Designing a minibinder against an Inquilinus Activator of Hsp90 ATPase homologue 1/2-like C-terminal domain-containing protein

Our target is the Activator of Hsp90 ATPase homologue 1/2-like C-terminal domain-containing protein from Inquilinus.

Target sequence, possibly one domain of the protein: MTAVSPVRASITVDVPPDRAFETFTGELGRWWPLAYTYAGAELDTAVIEPRAGGLWFERDRAGRETAWGEIRAWEPPSRLVLSFAVGADRQPEPEARASEVEIRFLPGGSGTRIELEHRDFERHGDGAGKLRDGMASPQGWALILADFARYLRG

Starting minibinder, our first baseline: GDFSEFFKSLGLTPKNLKNPRFSAQAFYYFLEYVVGIEDPDSLSEEEREKYFKEFLEFVKALQ

Backbone model:
């Protein structure tokens, strides 16, 4: 298994950490890019369950739920850790193959700096490097975080 | 990266564009990343109509 470097991304938003955390987690289905869902245009909602041991998942208009992973740490308003059980082929994977996403909500002035680290890509096995490179690209986490920032402005 | 491949992986099709949220997100990505507009919300109605026609042609080219 070849080591795969983590992806780091960050943004600053003009709301306090408790509001950033609440909007990020409680309104996931309203801001998460449809491009990064299994359902796409048929998405009904997406959810982060507010507890360690919960799931984050999507639900389509037919009521089908597809898990994205588990909540590994739930520490409002400052820290969230998720497993990322989505493979390079865009198929759901078991938790044993999941990488990990840590998101920190750090105070800064009257706003929040959101720092994201996606690590342990090698757990995905074959294709881990391609998945990592996609998430590192301008179309990956940077685009996702930009969509969140846009949602907060509107 | 080349945003053309991103839009293809999105499933950017006429059927999916019937969904207003999908259409709005995809159009916003087109404005920011293909046209290069820093603040799409600042566009006039006339400019937005012009770019939306270009966006639809872009979608056809991806099929």
């Amino acid at each position: 298994m070849t080591a795969v470097s983590p992806v780091r991304a960050s943004i600053t938003v003009d709301v306090p950490p408790d509001r950033a955390f609440e909007t990020f987690t409680g309104e996931l289905g309203r801001w998460w890019p449809l491009a990064y869902t299994y359902a796409g245009a048929e998405l009904d909602t997406a959810v982060i369950e507010p507890r360690a041991g919960g799931l984050w998942f999507e639900r389509d208009r037919a009521g089908r739920e597809t898990a994205w992973g588990e909540i590994r740490a739930w520490e409002p308003p400052s820290r969230l850790v998720l497993s990322f059980a989505v493979g390079a082929d865009r198929q759901p994977e078991p938790e044993a193959r999941a990488s990990e996403v840590e998101i920190r909500f750090l105070p800064g002035g009257s706003g929040t700096r959101i720092e994201l680290e996606h690590r342990d890509f090698e757990r995905h096995g074959d294709g881990a490097g391609k998945l990592r490179d996609g998430m590192a690209s301008p179309q990956g986490w940077a685009l996702i975080l930009a969509d969140f920032a846009r949602y907060l402005r509107g | 990266g080349d945003f053309s491949e991103f839009f293809k992986s999105l499933g950017l099709t006429p059927k999916n564009l019937k969904n207003p949220r999908f259409s709005a997100q995809a159009f916003y990505y087109f404005l920011e990343y293909v046209v290069g507009i820093e603040d799409p919300d600042s566009l006039s109605e006339e400019e937005r109509e012009k770019y939306f026609k270009e966006f639809l042609e872009f979608v056809k080219a991806l099929q």

Every structure and binding outcome here comes from a computer prediction, and none has been measured in the lab.

1. We begin with R21H+F22K, which is predicted to diminish binding sharply. In the baseline, Arg21 on the binder's third helix hydrogen-bonds to the backbone of target Gly29 and Trp32 and rests against Arg30 and Leu34. Its neighbour Phe22 covers target Leu34 and Ala41. The mutant cannot be placed on the target with confidence. Histidine lacks arginine's reach, and lysine brings a charge to a nonpolar patch, so either replacement could be responsible.

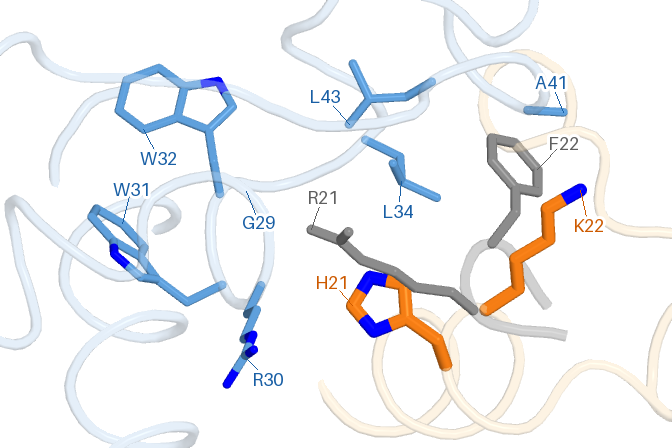
R21H+F22K near target Gly29, Trp32, Leu34 and Ala41, with old side chains in gray, new ones in orange and target residues in blue. Only one of the repeated predictions is pictured each time, with dashes for its possible hydrogen bonds; the text counts only contacts that most of the models share.

2. Next comes Y29F+Y33F, and this too is predicted to diminish binding, though less severely. Both binder tyrosines, on the third helix, lie against target Leu143, and Tyr29 also touches Asp147 and hydrogen-bonds to it. Phenylalanine keeps each ring but drops the hydroxyl, and the mutant has no reliable binding position. The bond to Asp147 is the natural suspect, although the pair does not isolate it.

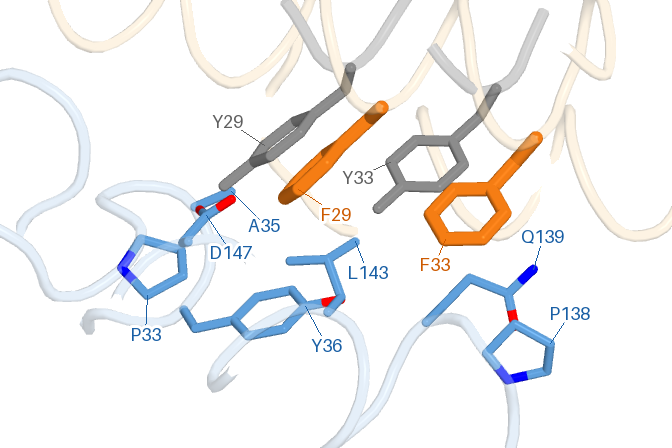
Y29F+Y33F beside target Gln139, Leu143 and Asp147.

3. With N16M+Q25M+Y28E, predicted binding is greatly diminished. In the baseline, Asn16 on the second helix touches target Ala41. On the third helix, Gln25 hydrogen-bonds to the backbone of target Leu34, and Tyr28 leans on target Arg150. No dependable complex emerges for the mutant, so we can only infer the cause: methionine cannot replace the glutamine's hydrogen bond, and a glutamate at 28 may be repelled by target Asp147.

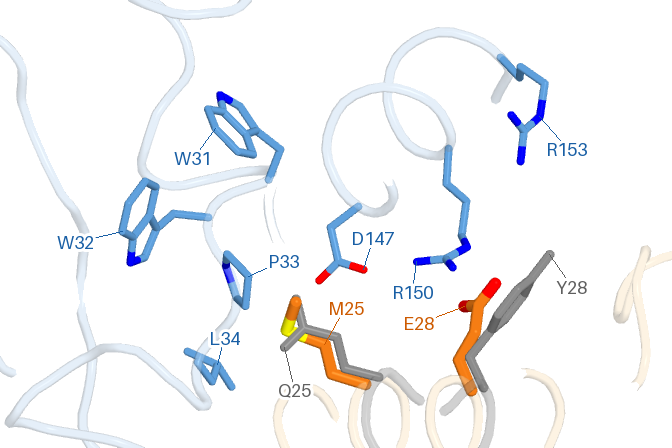
Q25M and Y28E with target Leu34, Asp147 and Arg150.

4. F6W, in the first helix, is predicted to leave binding essentially unchanged. The binder's Phe6 touches target Ala35, Gln139 and Leu143, and the larger tryptophan keeps Gln139 and Leu143 but lets go of Ala35. Elsewhere, binder Gln25 picks up target Pro33, and binder Tyr33 picks up target Pro138. These gains and losses seem to cancel, and we keep the baseline.

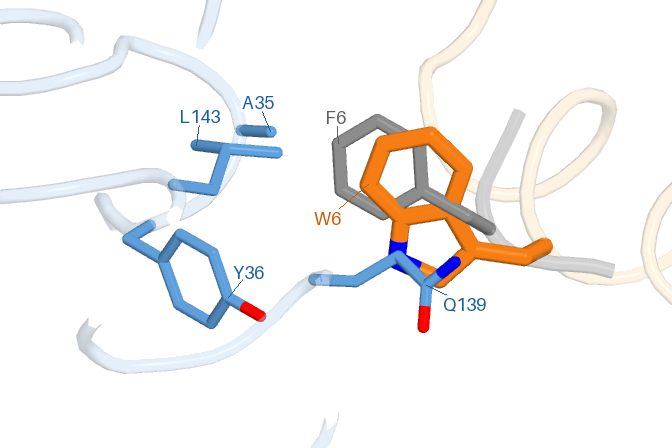
F6W among target Ala35, Tyr36, Gln139 and Leu143.

5. The mutant L10F+Y29R is predicted to diminish binding. Leu10, in the binder's first helix, normally sits on target Ala35, while Tyr29 spans target Leu143 and Asp147. You might expect arginine to pair with that aspartate, but the mutant's placement is too uncertain to show any contacts. Perhaps arginine is a poor substitute for a ring against Leu143, or phenylalanine is too bulky beside Ala35.

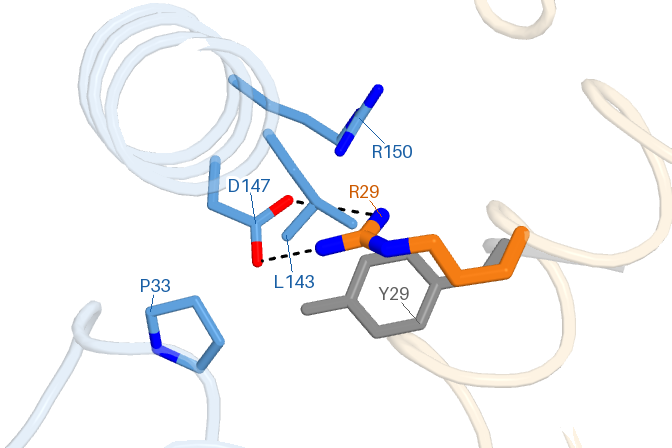
Y29R near target Pro33, Leu143, Asp147 and Arg150.

6. L10I+Q25E+Y28R is predicted to boost binding strongly. Ile10 keeps the leucine's contact with target Ala35. Glu25 retains the hydrogen bond to the backbone of target Leu34, adds one to the backbone of Ala35, and nestles against Pro33 and Leu34. Chemically this makes sense, since a carboxylate is a good acceptor for backbone NH groups. Arg28 still lies against target Arg150, as the tyrosine did, and now forms a salt bridge with Asp147.

There are possible costs. Glu25 is close to the negative Asp147, and Arg28 to the positive Arg150. Binder Tyr33 gains target Gln139, but Phe6 slips off target Ala35, Arg21 off Arg30, and Tyr29 packs less against Asp147 while keeping its hydrogen bond. The new polar contacts plausibly outweigh all this, though we cannot credit any one replacement. All three go into the new baseline.

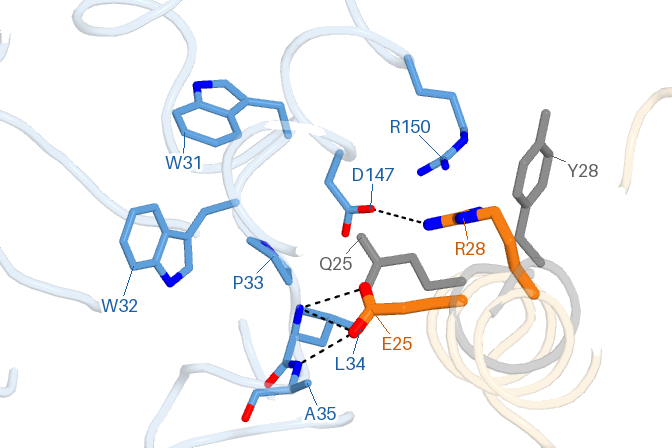
Q25E and Y28R with target Pro33, Leu34, Ala35, Asp147 and Arg150.

7. For F27H, the prediction is diminished binding. Neither phenylalanine nor histidine at this third-helix position makes a lasting contact with the target, so direct contacts do not explain the result. We do see binder Tyr33 lose touch with target Gln139. Phe27 may help hold the binder's own helices in place, a job a smaller, more polar ring would do less well.

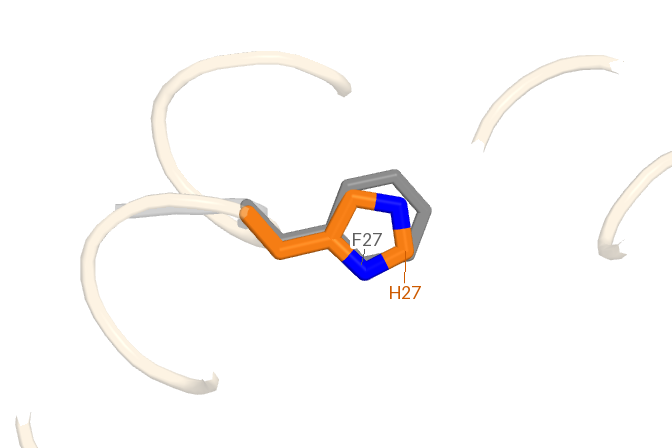
F27H on the binder, with no target residue near enough to be drawn.

8. E25P is predicted to diminish binding by a wide margin. The baseline's Glu25 grips the target loop from Pro33 to Ala35, and with proline there the binder finds no well-defined place on the target. Proline cannot offer the glutamate's side-chain hydrogen bonds, and it also tends to distort a helix. Both effects may contribute.

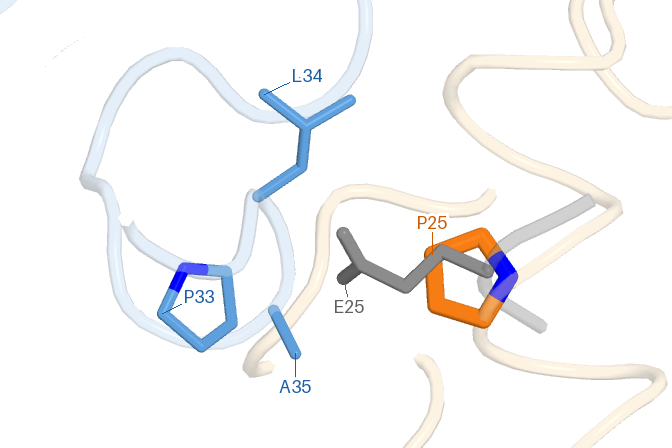
E25P, laid onto the baseline's pose, beside target Pro33, Leu34 and Ala35.

9. Now take F3K+F6L, where predicted binding is much diminished. In the baseline, Phe3 in the binder's opening loop rests on target Gln139, and Phe6 on Gln139 and Leu143. In the mutant, Lys3 makes no stable contact and Leu6 only grazes Gln139. Farther away, binder Arg21 regains target Arg30, while binder Asn19 stops packing against target Ala41. The Gln139 patch appears to favor broad aromatic surfaces, though we cannot say which ring matters more.

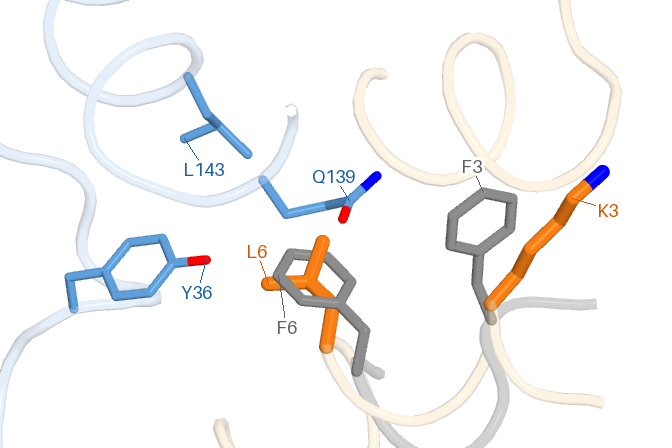
F3K+F6L next to target Tyr36, Gln139 and Leu143.

10. E32M+Y33F, on the third helix, is predicted to boost binding. The binder's Glu32 gives up a salt bridge with target Arg150, and Met32 instead settles on Leu143, a good partner for a flexible nonpolar side chain. Phe33 keeps the tyrosine's contacts with target Gln139 and Leu143 and adds Pro138. Meanwhile, Asp41 in a binder loop takes over the salt bridge to Arg150, and Tyr29 packs against target Asp147 again, although Phe6 loses Leu143.

The likely benefit is more nonpolar contact with Arg150 still paired. Since Y33F is tolerated here, suspicion for the second mutant falls more heavily on Y29F. Both replacements join the baseline.

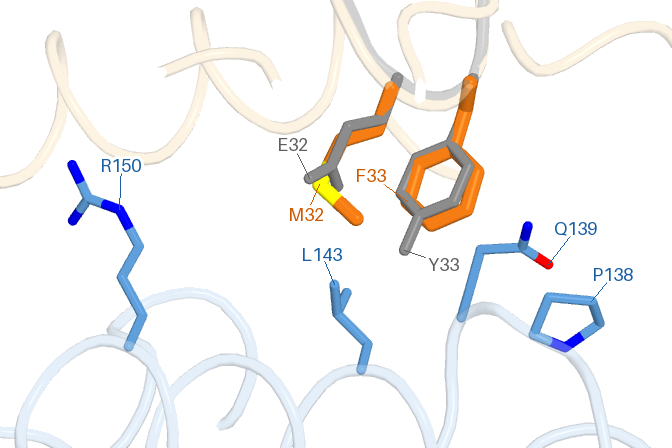
E32M+Y33F with target Pro138, Gln139, Leu143 and Arg150.

11. On its own, R21Y is predicted to diminish binding. The binder's Arg21 hydrogen-bonds to the backbone of target Gly29 and Trp32 and lies along Leu34, whereas Tyr21 loses those bonds and merely brushes Leu34. This suggests that size is not enough. The site seems to need a long, flexible hydrogen-bond donor that can reach backbone carbonyls. The arginine stays.

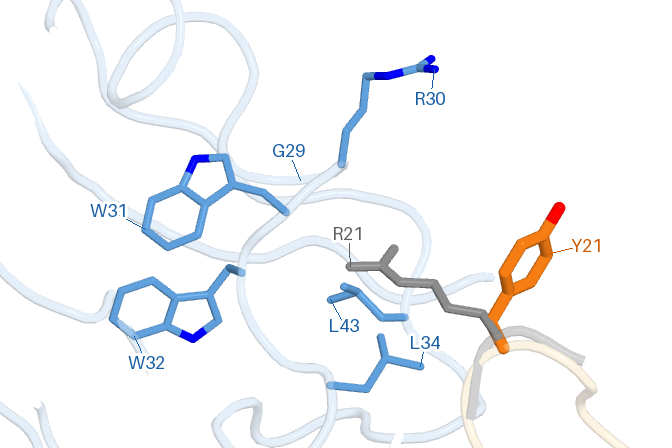
R21Y near target Gly29, Trp32 and Leu34.

12. We return to F6W, and this time it is predicted to boost binding. In the current baseline, Phe6 touches only target Gln139, and the larger tryptophan reaches Leu143 as well. Recall that in the starting design phenylalanine already touched Leu143, and tryptophan cost the contact with Ala35. The same replacement probably helps now because it has a gap to fill. Trp6 enters the baseline.

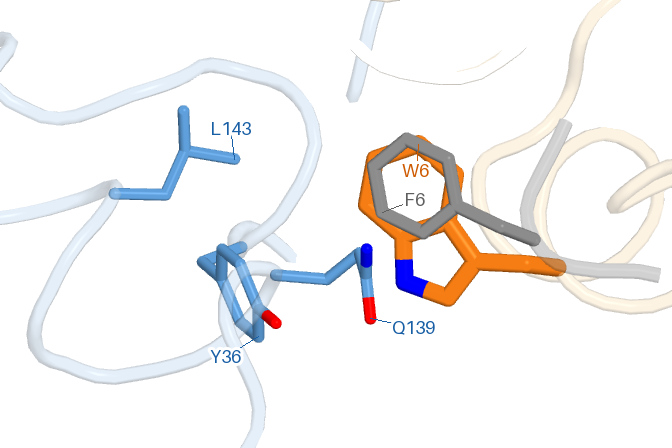
F6W beside target Tyr36, Gln139 and Leu143.

13. The combination R21M+R28E+D41E is predicted to diminish binding heavily. Met21 cannot make the arginine's bonds to the backbone of target Gly29 and Trp32, and it hardly reaches Leu34. Glu28 loses both the salt bridge to target Asp147 and the contact with Arg150, with nothing steady in return. Glu41 trades target Arg150 for a salt bridge with Arg153. That new pairing apparently cannot make up for the losses, whose individual shares remain unknown.

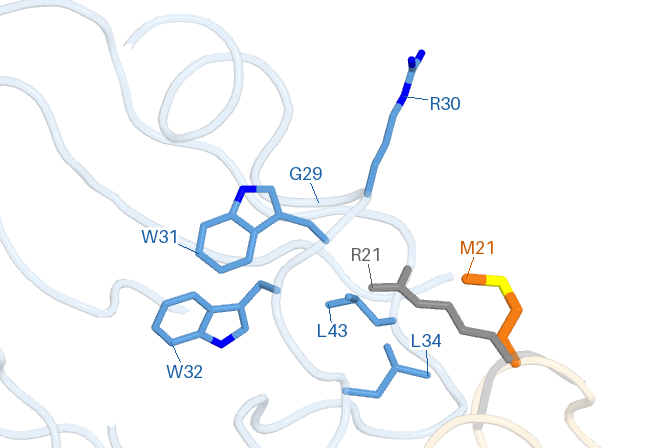
R21M with target Gly29, Trp32 and Leu34.

14. E25P+Y29R leaves predicted binding far below the baseline, greatly diminished. It removes Glu25 from the target's Pro33 to Ala35 loop and Tyr29 from target Leu143 and Asp147, and no trustworthy arrangement of the complex remains. Proline alone was already very damaging in an earlier baseline, so we learn little about the arginine, except that it offers no rescue.

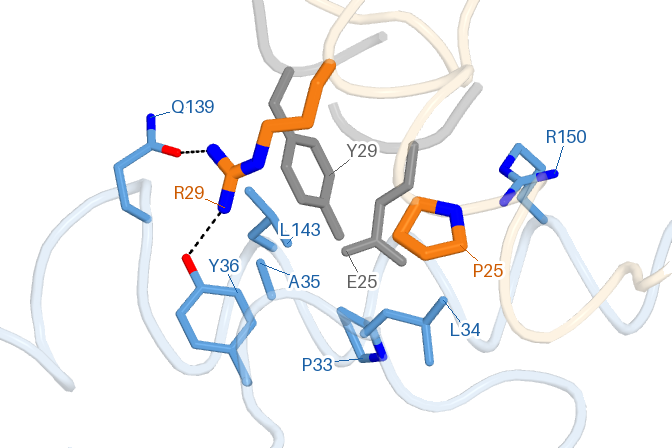
E25P+Y29R among target Pro33, Leu34, Ala35 and Leu143.

15. For R21L+E25V, we again see a large drop: the pair is predicted to diminish binding steeply. Leu21 makes only a glancing contact with target Leu34, and Val25 has no persistent partner. The backbone hydrogen bonds from both positions disappear, as does the salt bridge from binder Arg28 to target Asp147. Although this target loop carries nonpolar side chains, it seems to need polar partners for its backbone.

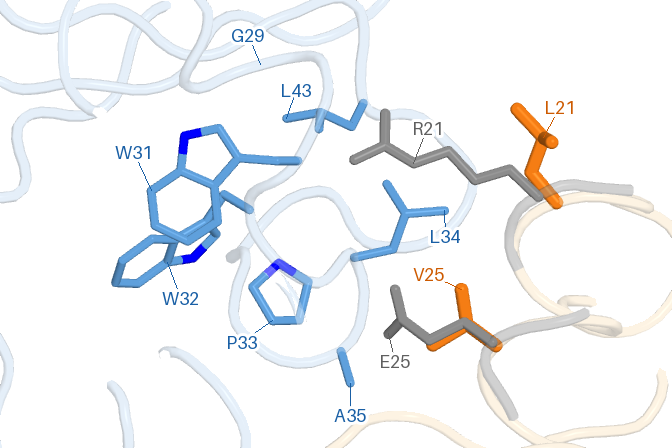
R21L+E25V along target Gly29, Trp32, Pro33, Leu34 and Ala35.

16. R21L+F22H+Y29N is predicted to diminish binding markedly. In the baseline, Arg21 holds the backbone of target Gly29 and Trp32, Phe22 covers target Leu34 and Ala41, and Tyr29 bridges target Leu143 and Asp147. The mutant's position on the target is unresolved. Leucine has no side-chain donor, histidine is more polar than phenylalanine, and asparagine is much shorter than tyrosine, so any of them may contribute. The baseline stands.

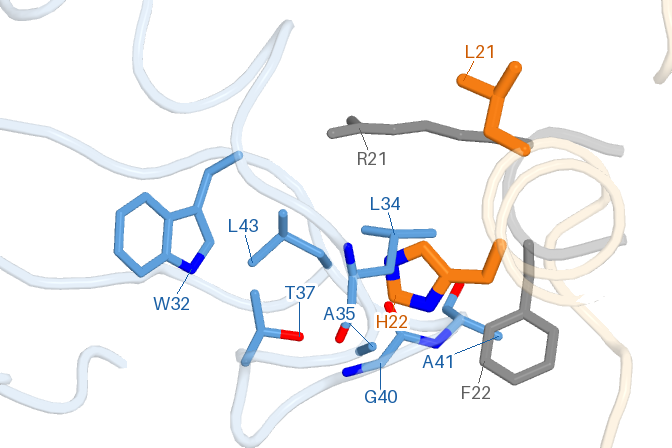
R21L and F22H, laid onto the baseline's pose, near target Trp32, Leu34 and Ala41.

Our best design is therefore the twelfth mutant, carrying F6W+L10I+Q25E+Y28R+E32M+Y33F. It is predicted to bind far better than the starting design, with a confidently modelled interface.

Final sequence: GDFSEWFKSIGLTPKNLKNPRFSAEAFRYFLMFVVGIEDPDSLSEEEREKYFKEFLEFVKALQ

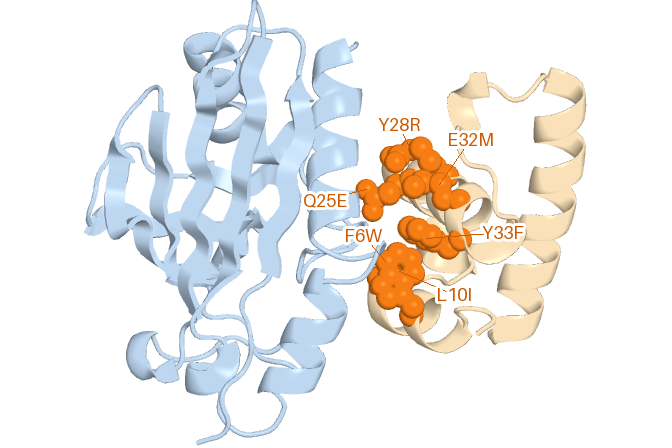
The final complex, with the target in pale blue, the binder in pale orange and the side chains that differ from the start as orange spheres.

So what does this target want? Along its loop backbone, the predictions favor polar side chains from the binder's third helix: arginine at 21 for target Gly29 and Trp32, and glutamate at 25 for target Leu34 and Ala35. Beside them, binder Phe22 and Ile10 supply nonpolar cover, and Asn16 and Asn19 meet target Ala41.

Around target Pro138, Gln139 and Leu143, the predictions favor large aromatic or nonpolar residues, here Phe3, Trp6, Met32 and Phe33. At the target's charged pair, they favor binder Tyr29 and Arg28 facing Asp147, with binder Asp41 facing Arg150.

They argue against replacing Arg21, putting proline at 25, or putting histidine at 27, even though that position is away from the target. They also disfavor nonpolar residues at 25, glutamate at 28, and giving up Phe22, Tyr29 or the rings at 3 and 6, although this evidence comes only from combined replacements.